Substitutions in a nanobody against a PAS domain-containing protein

The target is a PAS domain-containing protein from Oceanospirillaceae, and the sequence used here may be a single domain of it.

Target sequence: MTQFEDFEALIGNANVGIHCVDKNGYIIYANAQELETLGYQRDEYIGHHVSEFEVEEGSLQQLMFLLNSMSTLENYPYKVKGKNGIKHIVFHSSIYQKEGEFVHTRCFGNEVDPAIFEVYQRLLAQ

Starting nanobody: QVQLVESGGGSVQAGGSLRLSCAASGNIRSIYNMGWFRQGPGKEREGVASIDTSNGNSYYTDSVKGRFTISQDNAKNTIYLQMNSLKPEDTAMYFCAGQVRDDGLGPNLFQYDYWGRGTQVTVSS

Backbone model:
């Protein structure tokens, strides 16, 4: 047997939160782990603007500014408003482009303990 | 249409300071965010700082945090970049850029729509 499962099933069953955001800031995809981590039903998260989930004022604009610089973000600590409280997420993000035009983000993230989150914040500040 | 014109570039020794200005004209009411980008010799263009023109909140890349300050003067439709403790690696062409609200679809978070021609900053050791 040469093959793994199809990509939709592979991504959908990943133990990492995965979501994609379009150029206007709307979430267009989230896998099951993303929804479970944040505590949302699909219709409470997908189709909504990322600003609805901002915890710290300005943190979304900082994240968007860094992504607009066409940089790949790695080990980026970001707080997200979950259904039942604040979630401390470490993100890995990049941008999918087609023919030089922005299409959507690719965001991979896991919740981490707040103490670990602080370590990532200190490393980012260096 | 929006026009952005930078000024204030020049040469300075390491440890020195410069203040860049970017004057915006035209249909500036559509602008919700403005920023500074830079491109050094042989390097890719990178973000430096941005400011939300509605509330004045500012954002920085880590390499300039604590040394550079972005600000705005709403009466003059101008943003500034105060650059302190300059290092040779800050040498670059500095560009002003603006993001506009896309009517009917919300703001475009991932595209700067207008760009200035740039102003050169050179920091000598």

The site combines a helical stretch of the target, including Gln61, Gln62, Met64, Phe65 and Asn68, with strand and loop residues around Lys23, His49 and Phe102. At the start, the binder's CDR2 and nearby framework lie against the helix, while Leu109 and Phe110 of its CDR3 reach between target Lys23 and Met64. Numbering is sequential along each chain and follows no antibody scheme.

Every structure and effect described here comes from computation, and none is measured. Each variant is built on, and compared with, the best design so far, called the template.

1. Q: Is predicted binding to the target diminished in the N57R variant? A: Yes, diminished. Binder Asn57, in CDR2, only grazes target Glu57. Arginine could in principle pair with that acid, but the variant cannot be placed reliably on the target, so the contacts leave the loss unexplained.

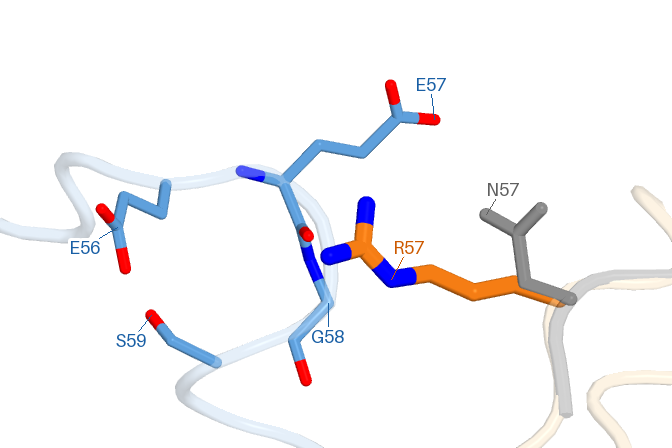
N57R laid onto the template's pose near target Glu57 and Gly58, with the old side chain gray, the new one orange and target residues blue. Each close-up shows one of several predicted models, with close polar atoms joined by dashes; the text goes by what most predictions agree on, which may be fewer bonds.

2. Q: Is N33Y/P107Q/L109Q/F110I a gain, a loss or neutral for binding? A: A predicted loss. In the template, binder Asn33 has no stable contact and Pro107 brushes target Asn24, whereas Leu109 rests against target Gly25, His49 and Met64, and Phe110 against a patch including Met64 and Phe102. The variant's pose is uncertain. Disturbing this hydrophobic pair is a plausible cause, though no substitution is isolated.

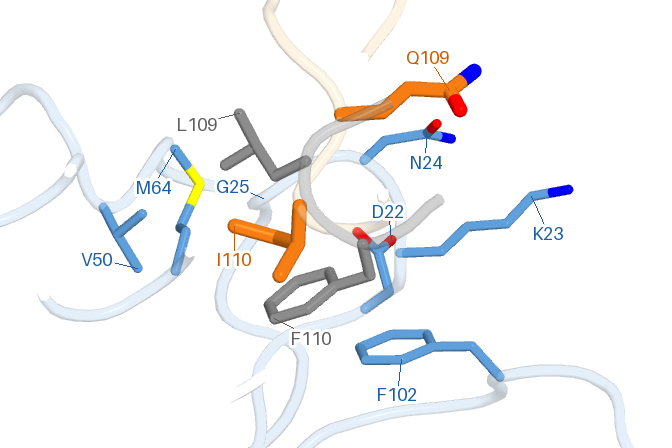
F110I and L109Q, with target Lys23, Gly25, Met64 and Phe102.

3. Q: Is F110N worth making in the binder? A: Probably not; binding is predicted to fall. Binder Phe110 sits among target Asp22, Lys23, Met64, Phe102 and Thr105, and with asparagine no dependable pose emerges. A small polar amide probably cannot replace the ring's broad nonpolar surface.

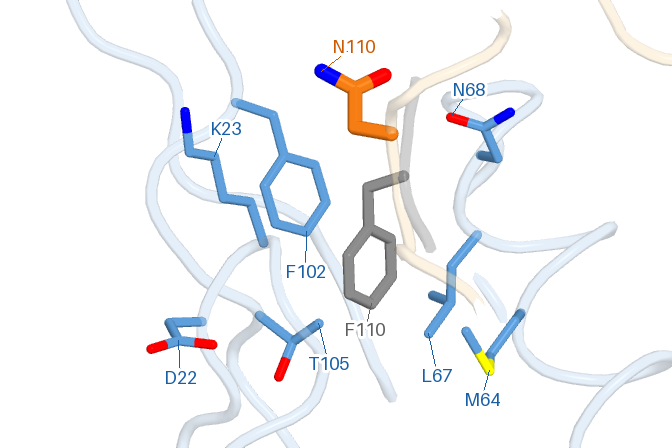
F110N, with target Lys23, Met64, Phe102 and Thr105.

4. Q: Where does Q99E/G104D/L105T/N108E stand relative to the template in predicted binding? A: Behind it. Of these CDR3 residues, Gln99 and Gly104 make no lasting contact, while Leu105 and Asn108 skim the target around Asn24. The added negative charge or a changed loop shape could be responsible, but without a trustworthy pose the cause stays open.

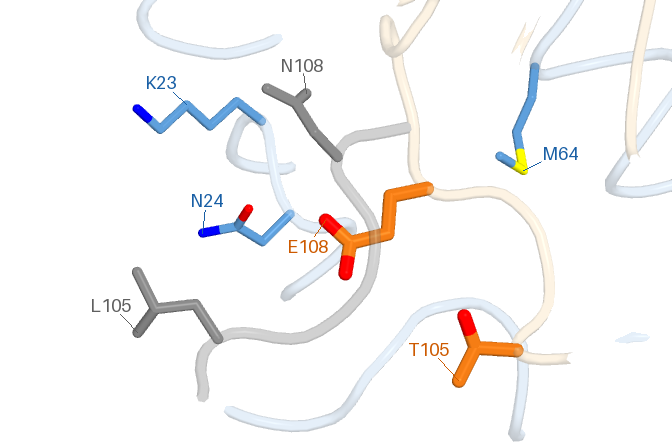
N108E and L105T, with target Lys23, Asn24 and Met64.

5. Q: Is predicted binding diminished in the N33S/G104D/P107K/L109G variant? A: No; it is greatly enhanced, and this becomes the template. Ser33 in CDR1 gains a hydrogen bond to target Gln61, and Lys107 in CDR3 lies along target Tyr26 and His49. Binder Asp104 has no stable partner, and Gly109 gives up leucine's packing and backbone hydrogen bonds. Elsewhere, binder Phe37 meets target Asn68, Gly47 forms a backbone hydrogen bond with target Ser69, Tyr59 trades target Gly58 for Phe65, and Tyr60 loses its bond to target Gln62. The interface seems to resettle broadly, and no single substitution can take the credit.

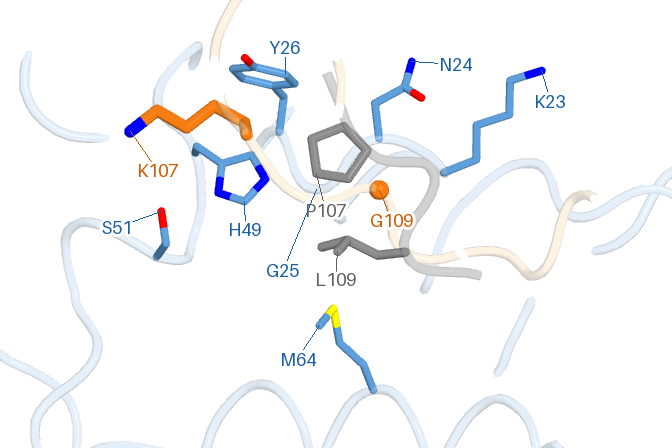
L109G and P107K, with target Lys23, Tyr26, His49 and Met64.

6. Q: Does N108P count as a gain, a loss or neutral for binding? A: A predicted loss. Binder Asn108 hydrogen-bonds to target His49 through its backbone. Proline keeps that bond and adds packing against the same histidine, while binder Phe110 gains target Leu67. These contacts do not account for the decline.

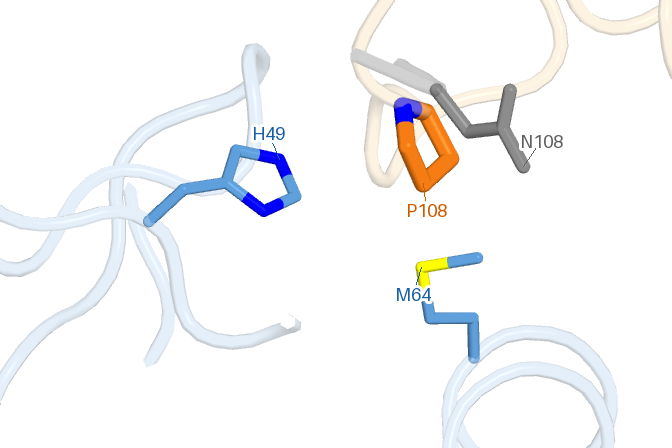
N108P, with target His49 and Met64.

7. Q: What about Y32N/L105F/F110Q/Q111E: is it worth it? A: Probably not; binding is predicted to fall sharply. In the template, binder Tyr32 hydrogen-bonds to target Gln61, Leu105 touches target Tyr26, and Gln111 leans on target Lys23. Binder Phe110 fills a largely nonpolar pocket that includes target Val21, Val50, Leu60 and Met64. The variant has no reliable placement. Losing the ring may contribute, but the effects cannot be separated.

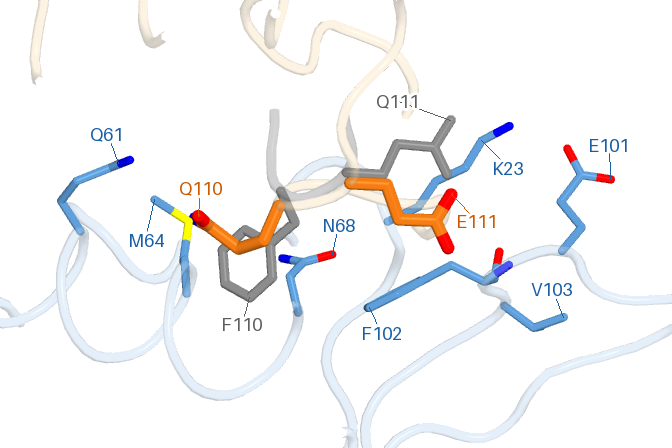
F110Q and Q111E laid onto the template's pose, with target Lys23, Met64, Asn68 and Phe102.

8. Q: How does Y32K/S33R/N55L/F110W compare with the template in predicted binding? A: It falls far behind. Binder Tyr32 and Ser33 both hydrogen-bond to target Gln61 in the template, and Asn55 just reaches target Glu57. Long cationic side chains may fit poorly in CDR1, and tryptophan may be too bulky for the pocket around binder Phe110. Both ideas are tentative, since the substitutions come together and the pose is unresolved.

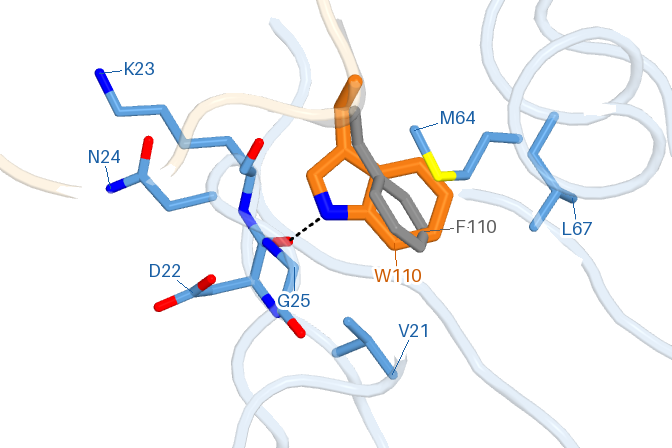
F110W, with target Val21, Lys23, Met64 and Leu67.

9. Q: Does F110Q alone diminish predicted binding? A: Yes, it does. Binder Gln110 keeps the backbone hydrogen bonds to target Lys23 and Asn68 and adds a bond to the backbone of Asp22. However, it loses the ring's contacts with target Val21, Val50, Leu60 and Thr105, and binder Gln99 loses its bond to target Gln61. Together with F110N, this suggests that filling the pocket with nonpolar surface matters more than adding a polar bond.

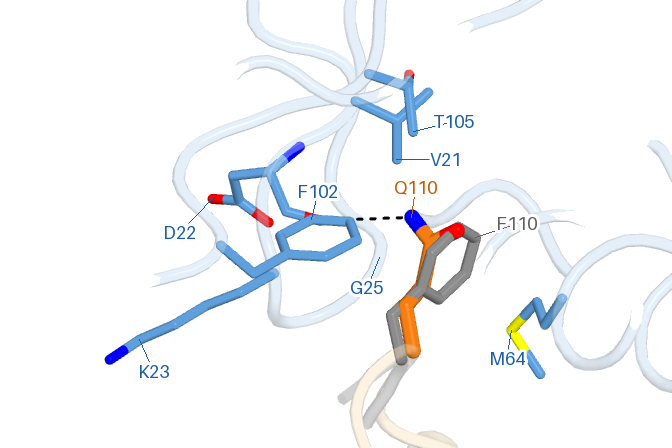
F110Q, with target Val21, Asp22, Lys23 and Met64.

10. Q: Gain, loss or neutral: which describes L105P? A: Neutral for predicted binding, so the template stays. Proline drops the binder's contact with target Tyr26. Target Gln61 loses its hydrogen bond from binder Ser33 and gains one from Asn108, while binder Phe37 and Phe110 shed some packing. Leucine's contact appears dispensable, although the other shifts could mask its value.

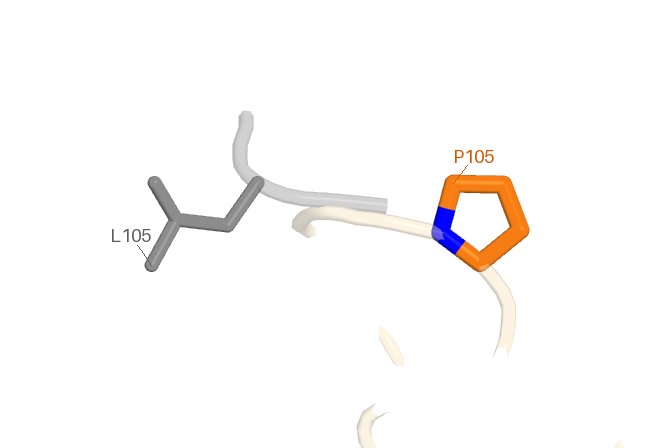
L105P, with the old binder laid onto the new pose and no target residue near enough to draw.

11. Q: Would S50T be worthwhile? A: Probably not; weaker binding is expected. Serine and threonine at this CDR2 position both touch target Phe65, but with threonine, binder Tyr59 and Thr61 lose that ring. The bond from binder Gly47 to target Ser69 also stops being backbone to backbone. The extra methyl group may crowd a close-fitting patch, and new contacts with target Gly58 and Leu67 apparently do not compensate.

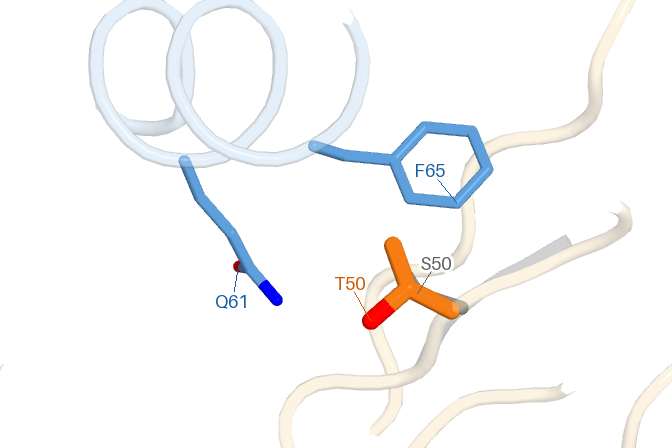
S50T, with target Gln61 and Phe65.

12. Q: Where does Q111I stand against the template in predicted binding? A: Ahead, and it is carried forward. Isoleucine keeps this CDR3 position's contact with target Lys23 and also reaches Phe102. Next door, binder Phe110 exchanges target Val50 and Leu60 for Leu67. A branched hydrocarbon probably suits the aromatic ring and the lysine's aliphatic stem better than an amide does.

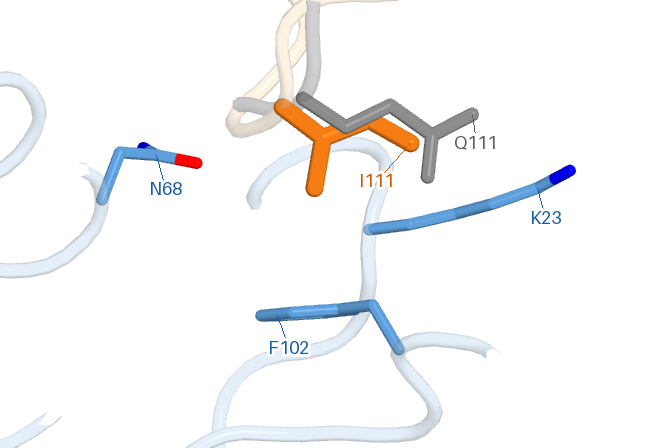
Q111I, with target Lys23, Asn68 and Phe102.

13. Q: Is predicted binding diminished by N108P on the template carrying Ile111? A: Yes, diminished. Proline retains the backbone bond to target His49 and nestles against His49 and Met64. Binder Phe37 gains target Phe65 and Tyr59 bonds to the backbone of target Gly58, but Gly47 loses its backbone pairing with target Ser69. That loss cannot be the general explanation, because variant 6 declines without it.

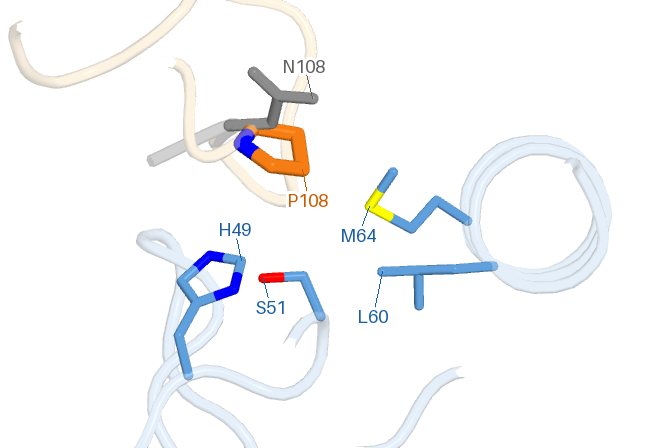
N108P, with target His49, Ser51, Leu60 and Met64.

14. Q: Should L105T be labelled a gain, a loss or neutral for binding? A: A predicted gain, and it joins the template. Both leucine and threonine make only glancing contact with target Tyr26, and nothing changes elsewhere, so the contacts offer no reason. The same substitution is part of variant 4, a reminder that a group's result need not hold for each member.

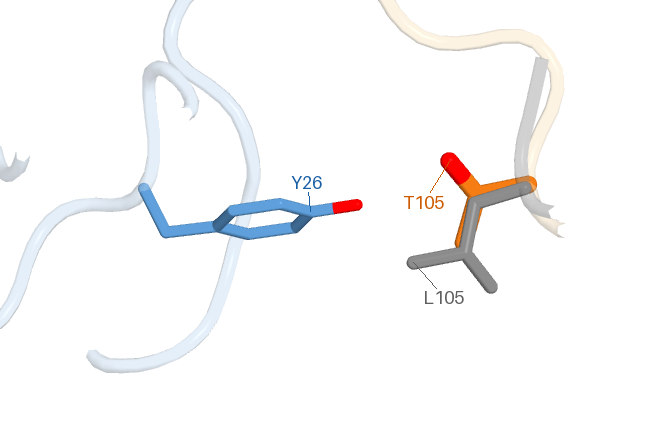
L105T, with target Tyr26.

15. Q: Is N57R worth making on the present template? A: Not for binding; little change is expected, and it is not kept. Binder Asn57 has no stable contact here, whereas arginine forms a salt bridge with target Glu57. Binder Tyr32 and Thr105 also gain hydrogen bonds to target Gln61 and Tyr26, respectively. The cost of shedding water and ordering a long side chain may cancel the benefit. The loss in variant 1 suggests that the balance depends on the rest of the binder.

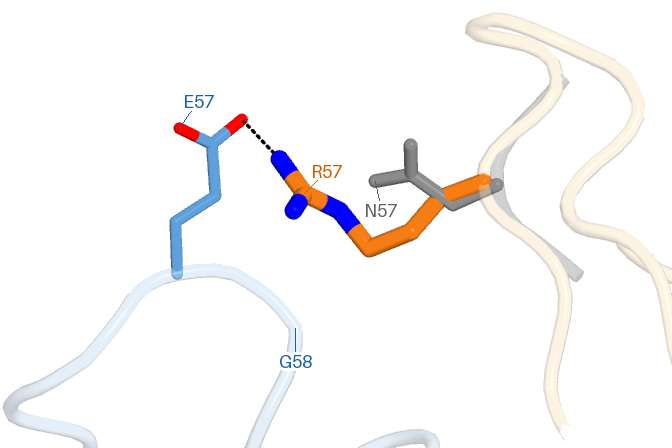
N57R, with target Glu57 and Gly58.

16. Q: Where does Y32F/S54G/N57R/N108P stand relative to the template in predicted binding? A: Ahead, and it becomes the template. Binder Phe32 settles against target Met64, which tyrosine only brushes, plausibly a good match of nonpolar surfaces. Binder Arg57 forms the salt bridge with target Glu57, Pro108 rests on target His49, and Tyr59 bonds to the backbone of target Gly58. Binder position 54 has no stable contact before or after. Since N57R alone is at best neutral and N108P alone is unfavorable, the gain may come from Y32F, S54G or the combination.

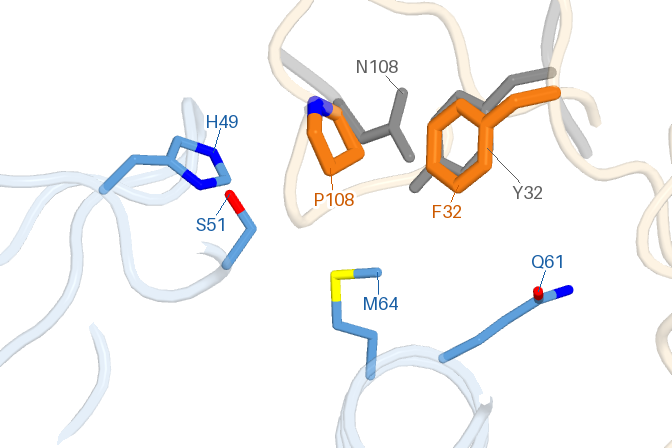
N108P and Y32F, with target His49, Gln61 and Met64.

17. Q: Is predicted binding diminished in the S33F/Y59F/G109K/Y112K variant? A: Yes, greatly. Binder Phe33 reaches target Phe65 but cannot make serine's hydrogen bond to Gln61. Binder Phe59, lacking the hydroxyl, loses the bond to target Gly58 and keeps only Gln62. Binder Lys109 meets target Asn24, while Lys112 scarcely reaches target Asn68. The salt bridge to target Glu57 and the backbone pairing with Ser69 also disappear. The lost polar bonds probably matter, but no one substitution can be blamed.

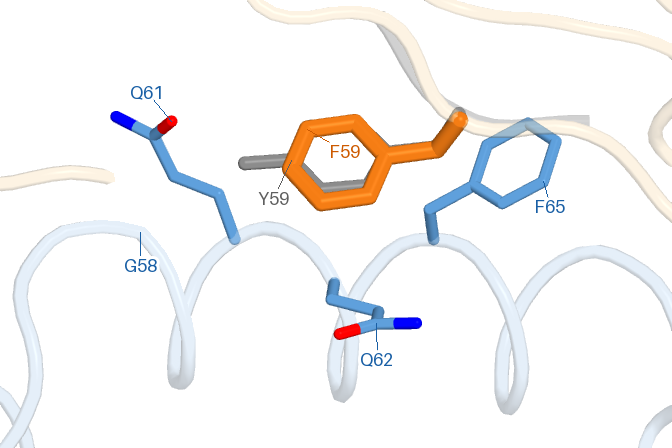
Y59F, with target Gly58, Gln61, Gln62 and Phe65.

18. Q: Is Y112L a gain, a loss or neutral for binding? A: A large predicted loss. Tyr112 in CDR3 lies against target Asn68. Leucine touches both target Asn68 and Phe65, but the whole binder shifts: its Ser33 loses the bond to target Gln61, its Phe32 slides from target Met64 to Gln61, and its Phe37 from target Asn68 to Ser69. Tyrosine seems to help set the binder's orientation, a larger role than its direct contact suggests.

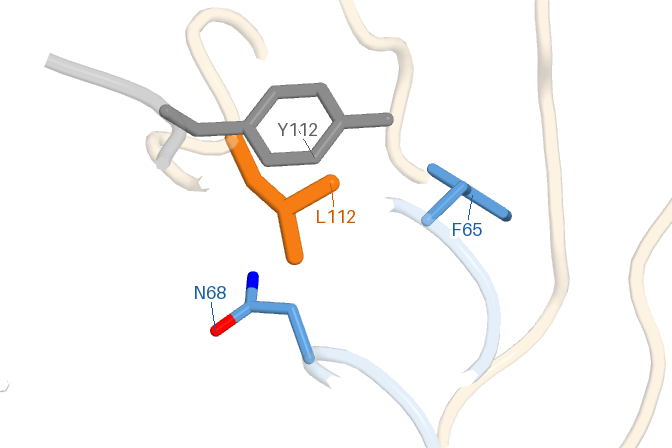
Y112L, with target Phe65 and Asn68.

The best design overall is variant 16, which has a confidently modelled interface and is predicted to bind far better than the starting nanobody. It carries Y32F/N33S/S54G/N57R/G104D/L105T/P107K/N108P/L109G/Q111I.

Final sequence: QVQLVESGGGSVQAGGSLRLSCAASGNIRSIFSMGWFRQGPGKEREGVASIDTGNGRSYYTDSVKGRFTISQDNAKNTIYLQMNSLKPEDTAMYFCAGQVRDDDTGKPGFIYDYWGRGTQVTVSS

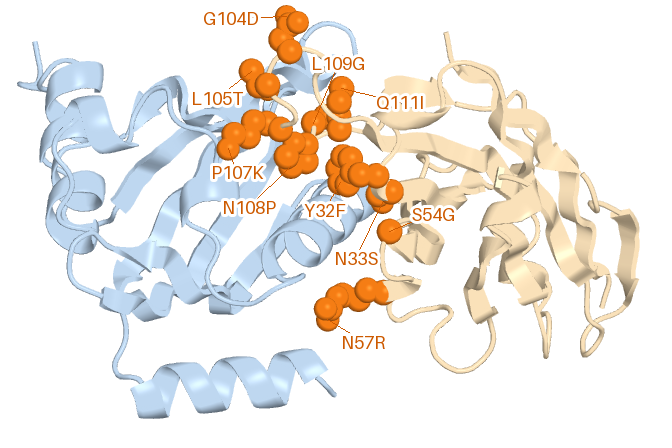
The final complex, with the target pale blue, the binder pale orange and the side chains that differ from the start as orange spheres.

The predictions favor a binder anchored by CDR3. Its Phe110 fills the pocket lined by target Val21, Met64, Leu67 and Phe102, with backbone hydrogen bonds to target Lys23 and Asn68. Beside it, nonpolar Ile111 covers target Lys23 and Phe102, and Tyr112 appears to steady the pose at target Asn68. Threonine is preferred to leucine at binder position 105, for reasons the contacts do not show.

Along the helix, the favored binder keeps a small Ser50, with Tyr59 and Thr61, around target Phe65, and its framework Phe37 and Gly47 meet target Asn68 and Ser69. It also offers a small hydrogen-bonding Ser33 to target Gln61, an aromatic Phe32 to target Met64, Arg57 to target Glu57, and Lys107 and Pro108 to target His49, followed by a flexible Gly109. These substitutions are supported only in combination.

The predictions argue against polar amides at binder position 110, leucine at 112, threonine at 50, and proline at 108 on its own. They also caution against judging a substitution by its new contacts, since an added salt bridge or extra packing can leave predicted binding unchanged or weaker.